Side-chain changes in a nanobody directed at a Rhizobium MurR/RpiR regulator

The target is a MurR/RpiR family transcriptional regulator from Rhizobium, possibly a single domain of it: MTEAHAELTGRMLDADFWMRVRCRHDGCFAPLAKLAAEHPDVFAFESGLQIAKRCQTSQTTVVRFAHHLGFEGFSQMKRAFRLALRSRIRAIN

The starting nanobody, numbered sequentially along its chain, is: QVKLEESGGGSVQAGGSLRLSCAASGHILVLATMGWFRQVPGKEREGVARIDLLYDSTWYADSVRDRFTISQDNAKNTVYLQMNSLKLEDTAIYYCTLIQFYLGGPGSAREVWGQGTQVTVSS

All structures and binding outcomes described here are computational estimates, and none has been measured.

If V30G is applied to the starting binder, predicted binding falls sharply. V30, in CDR1, rests against target F17, V21, H68 and L69 and forms a backbone hydrogen bond with H68. The variant cannot be placed with confidence, probably because glycine leaves this largely hydrophobic patch unfilled and loosens the loop.

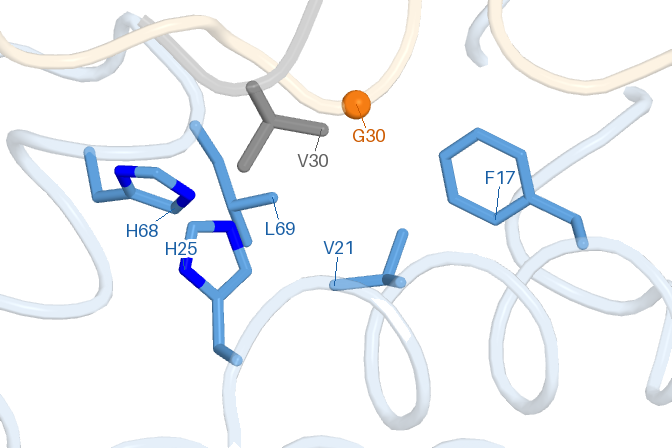
V30G near target F17, V21, H68 and L69, with the old side chain gray, the new one orange and target residues blue. Throughout, dashed lines are the polar contacts of just the one model drawn; the description keeps to bonds found in a majority of the models.

The I28T variant is predicted to bind better and becomes the incumbent. Either residue at this CDR1 position hydrogen-bonds to target H68 through its backbone. Elsewhere, binder V30 loses touch with target F17, and binder Y55 loses a hydrogen bond to target R11, so the contacts do not explain the gain.

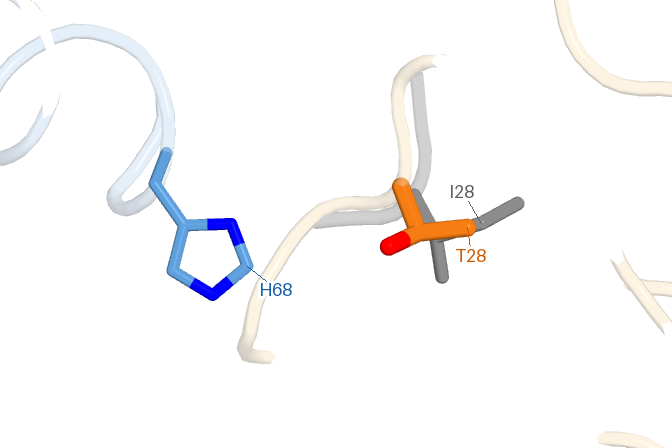
I28T beside target H68.

The predicted effect of L29Y is strongly unfavorable. In the incumbent, CDR1 residue L29 lies against target H68; with tyrosine, no reliable binding mode emerges. A large, rigid ring may not fit so close to the end of the target helix.

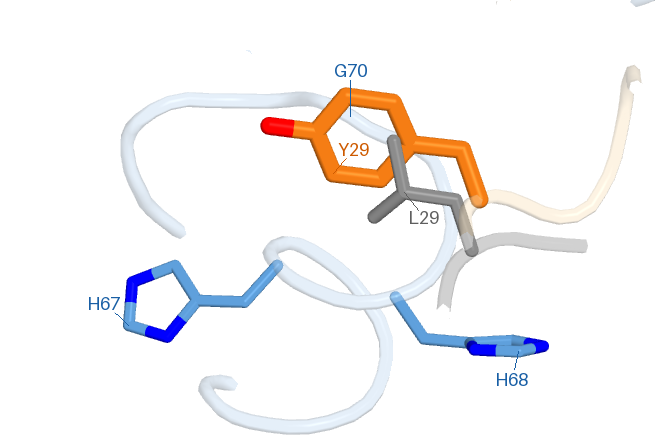
L29Y near target H67, H68 and G70.

The binder bearing G104Y falls far below the incumbent in predicted binding. G104, in CDR3, uses its backbone to hydrogen-bond with the backbone of target G70 and with target Q76. The variant's placement is uncertain, suggesting that this close approach leaves little room for a side chain.

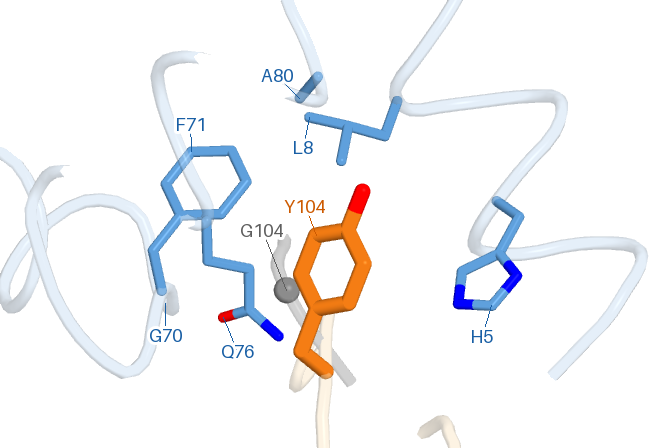
G104Y near target G70, F71 and Q76.

After L54P/L103R, the binder is expected to bind much more loosely, and no dependable complex is found. L54, in CDR2, covers target F17, R20 and V21. L103, in CDR3, sits among target L8, F17, L69 and F71, with a backbone hydrogen bond to L69. Proline could distort CDR2 and arginine would bring charge into a hydrophobic pocket, but their effects cannot be separated.

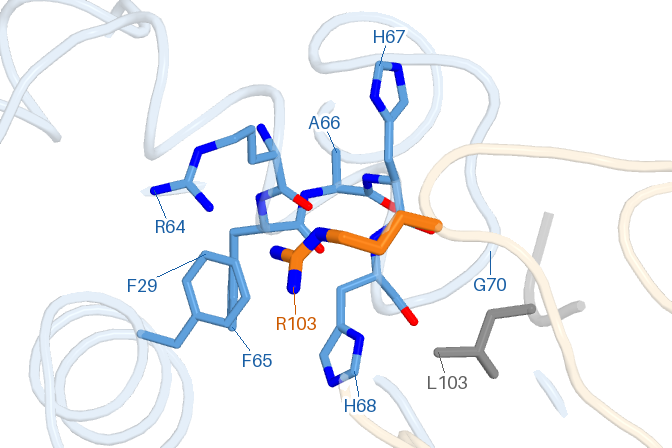
L103R, with the variant laid onto the earlier design's pose, near target H67, H68 and G70.

T28I/L29F greatly weakens predicted binding. The incumbent meets target H68 through the backbone of T28 and the side chain of L29, whereas the variant has no trustworthy pose. Since the starting binder docks with I28, suspicion falls mainly on the ring at position 29.

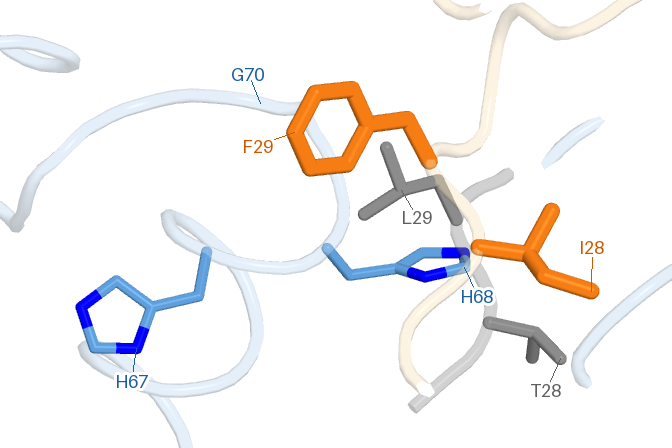
T28I/L29F near target H67, H68 and G70.

If L53W is introduced, predicted binding goes down. This CDR2 position keeps its backbone hydrogen bond to target R24, and the tryptophan now leans on that arginine too. However, binder framework residue N74 loses its hydrogen bond to the R24 backbone, and the new contact may not repay that loss.

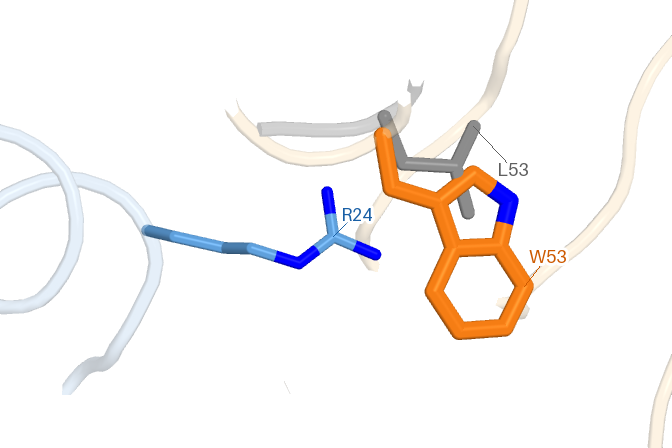
L53W beside target R24.

The L29S/L103K variant is modelled as binding far worse, with no credible placement. The changes remove the leucine against target H68 and the leucine among target L8, F17, L69 and F71. Serine offers little nonpolar surface and lysine is costly to bury, so either could be responsible.

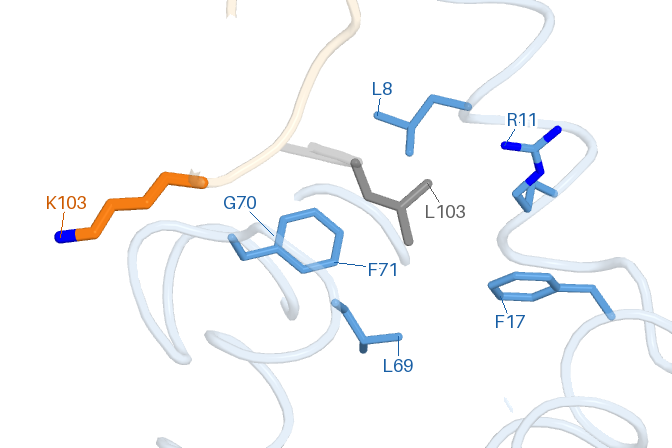
L103K, with the variant laid onto the earlier design's pose, near target L8, F17, L69 and F71.

For F101L, the computed effect is strongly unfavorable. F101, in CDR3, only grazes target L69, yet the variant cannot be docked confidently. So slight a contact does not account for the result; the ring may instead support the shape of the loop.

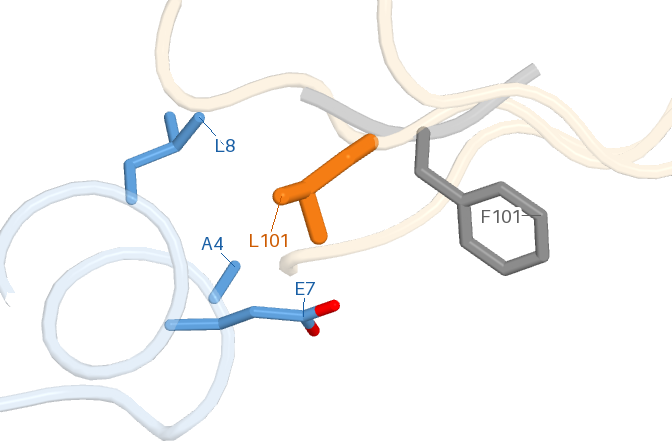
F101L near target A4, E7 and L8.

The binder bearing L53R/L103I is predicted to underperform the incumbent by a wide margin, and its pose is unresolved. Arginine replaces a leucine whose backbone binds target R24, bringing like charges together. Isoleucine stays hydrophobic, but branches next to the backbone that bonds with target L69. Neither change can be blamed alone.

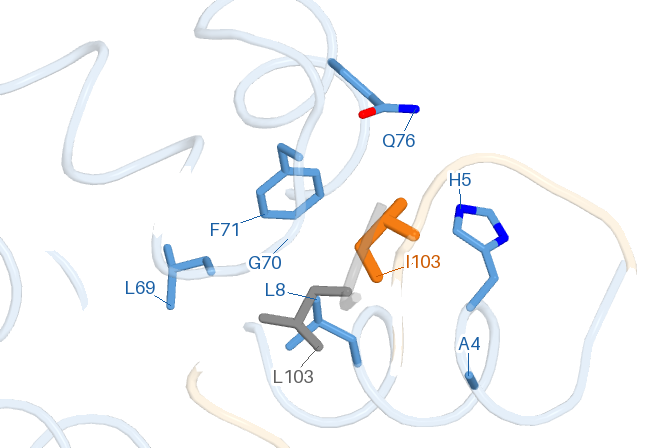
L103I near target L8, L69 and F71.

After Y102P/L103M, the binder is expected to bind much more tightly, and both changes pass into the incumbent. P102 lies against target G70, as the tyrosine did. M103 keeps the backbone bond to target L69 and the contacts with L8, F17, L69 and F71, while also reaching R11. Binder V30 regains target F17. Proline may stiffen CDR3 while flexible methionine fills the pocket more fully, although this step cannot divide the credit.

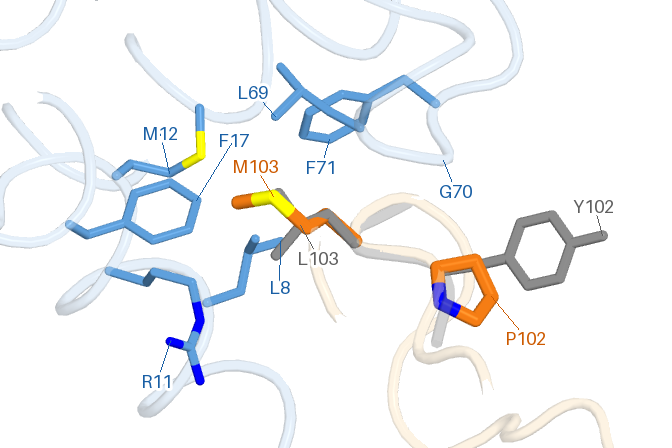
Y102P/L103M near target L8, R11, F17, L69, G70 and F71.

L29Y/Y55F severely weakens predicted binding, leaving no convincing complex. In the incumbent, L29 now touches target G70, and CDR2 residue Y55 lies along target R20. Because L29Y was already damaging alone, this step says little about the hydroxyl of Y55.

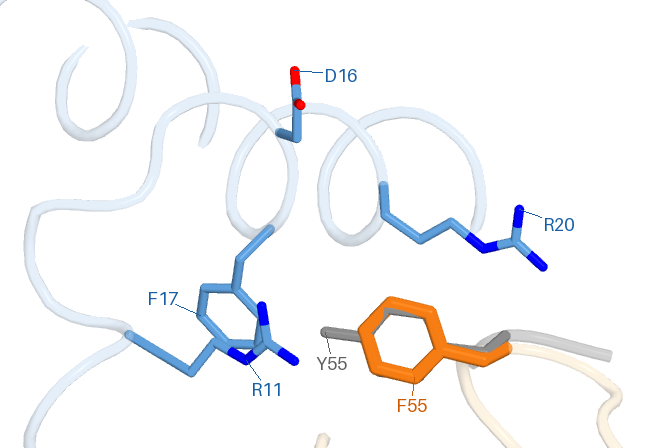
Y55F near target R11, D16, F17 and R20.

If V30L is made, predicted binding declines. Leucine retains valine's contacts with target F17, V21, H68 and L69, and the backbone bond to H68. Binder L54 even gains a backbone hydrogen bond to target R20 and a contact with R24, while binder D56 forms a salt bridge with R20. These additions do not explain a loss, but the site may be sized for valine.

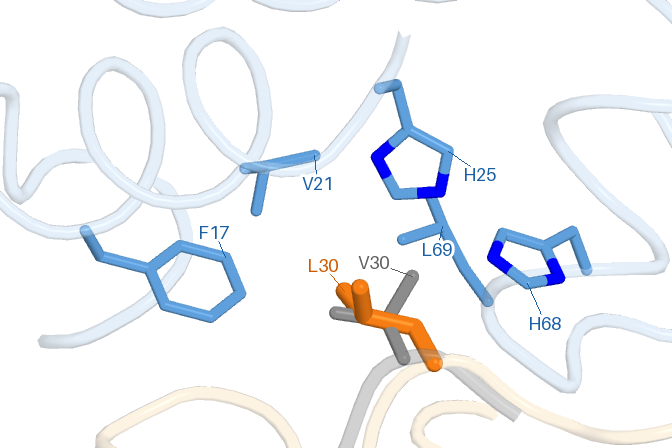
V30L near target F17, V21, H68 and L69.

The P102S variant is predicted to bind less well. Serine trades proline's packing against target G70 for a hydrogen bond to its backbone; binder H27 gains contact with target H67, and binder V30 loses target F17. This isolates a contribution from proline relative to serine, plausibly through its rigidity.

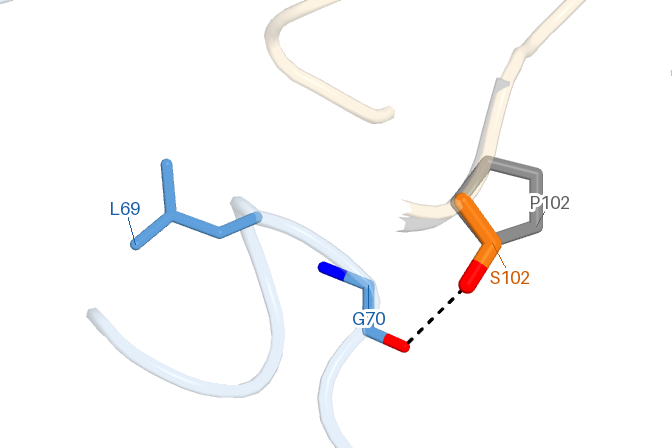
P102S beside target L69 and G70.

The computed effect of G105H is favorable, and the change joins the incumbent. Glycine at this CDR3 position hardly meets target G70, whereas histidine hydrogen-bonds to target E72. Binder P106 also settles against target L8. A hydrogen-bond donor suits the acidic loop residue, and probably extends the interface.

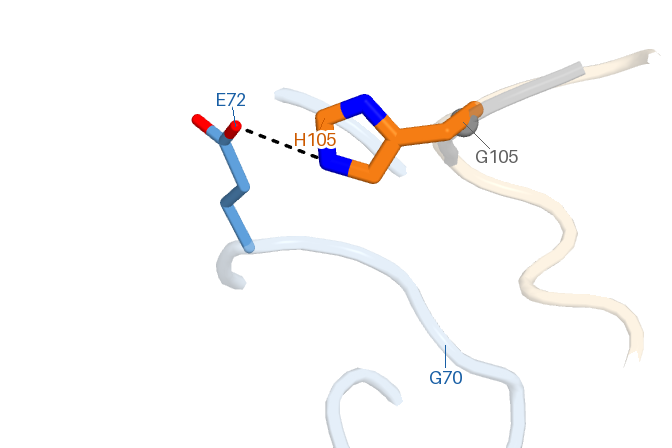
G105H beside target G70 and E72.

The binder bearing G104L trails the incumbent badly in predicted binding. Leucine touches target F71 and Q76 but forfeits glycine's backbone hydrogen bonds to G70 and Q76. Binder V30, M103 and H105 also lose their links to target F17, L8 and E72, respectively. As with tyrosine, a bulky side chain here appears to push CDR3 out of place.

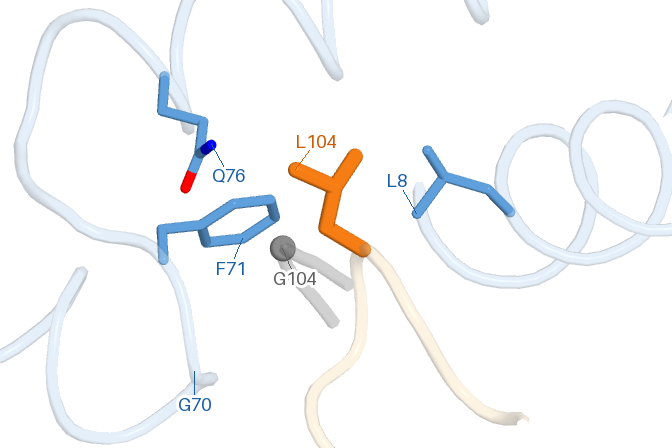
G104L near target G70, F71 and Q76.

After L29V, the binder is expected to bind about as before, and the incumbent keeps leucine. Valine preserves the contact with target G70, although binder V30 slips from target F17. Position 29 thus seems to tolerate a smaller aliphatic residue, unlike the aromatic ones tried.

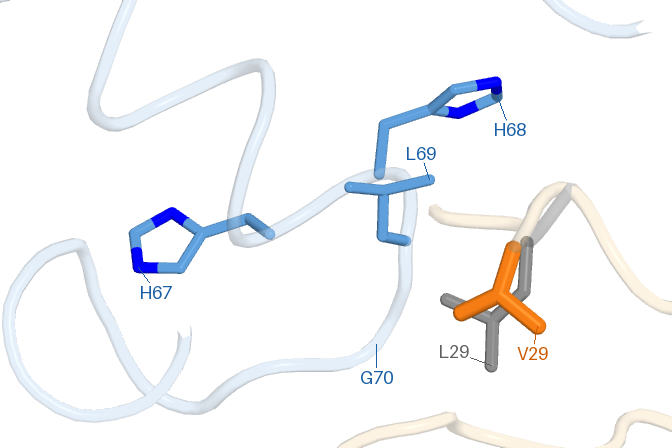
L29V near target H68, L69 and G70.

P106G weakens predicted binding. P106, in CDR3, rests on A4, H5 and L8 of the target's first helix, while glycine only brushes A4. Lost surface and greater loop flexibility are both plausible causes.

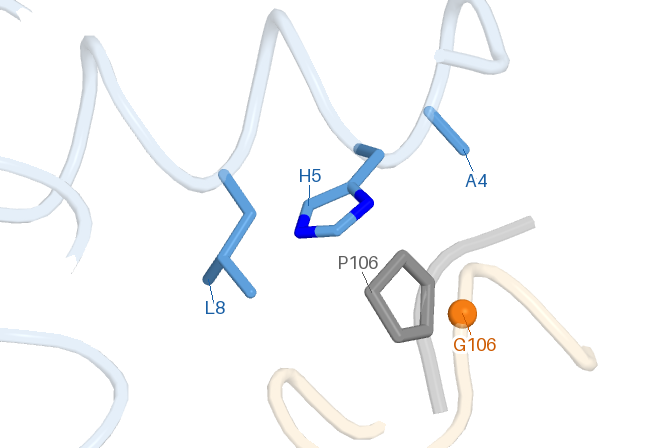
P106G near target A4, H5 and L8.

The best design overall carries I28T/Y102P/L103M/G105H. Its interface is modelled with confidence, and it is predicted to bind far better than the starting nanobody.

Its sequence is: QVKLEESGGGSVQAGGSLRLSCAASGHTLVLATMGWFRQVPGKEREGVARIDLLYDSTWYADSVRDRFTISQDNAKNTVYLQMNSLKLEDTAIYYCTLIQFPMGHPGSAREVWGQGTQVTVSS

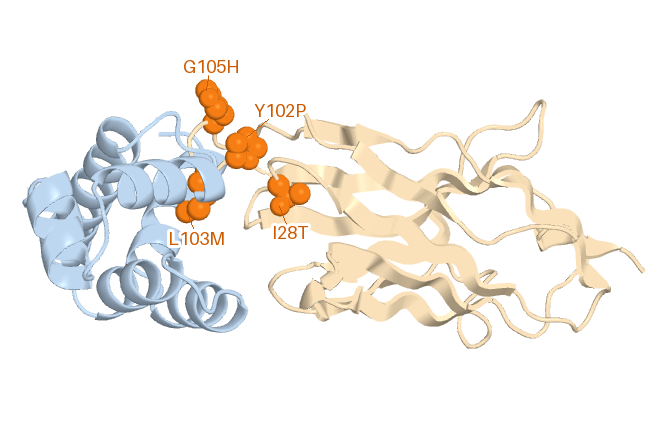
The final complex, with the target pale blue, the binder pale orange and side chains that differ from the start as orange spheres.

The predictions favor a binder that covers the target's hydrophobic surface at L8, F17, V21, L69 and F71 with well-fitted nonpolar side chains: valine at binder position 30 and methionine at 103, supported by L31 and L54. Backbone hydrogen bonds from binder positions 28, 30, 103 and 104 secure the target's H68 to G70 stretch, with threonine preferred to isoleucine at 28. In CDR3, the models favor proline at 102 and 106, phenylalanine at 101, glycine at 104, and histidine at 105 facing target E72. At the target's R20 and R24, the best design retains L53, Y55 and framework residues Q72 and N74.

The predictions disfavor aromatic rings at binder position 29, where leucine or valine serves, and likewise bulk at 104, tryptophan at 53, and glycine or leucine at 30. Positive charge at 103 also looks unsuitable, although it appears only alongside other changes. Added contacts repeatedly accompany weaker predicted binding, so fit and intact backbone hydrogen bonds seem the better guide for this target.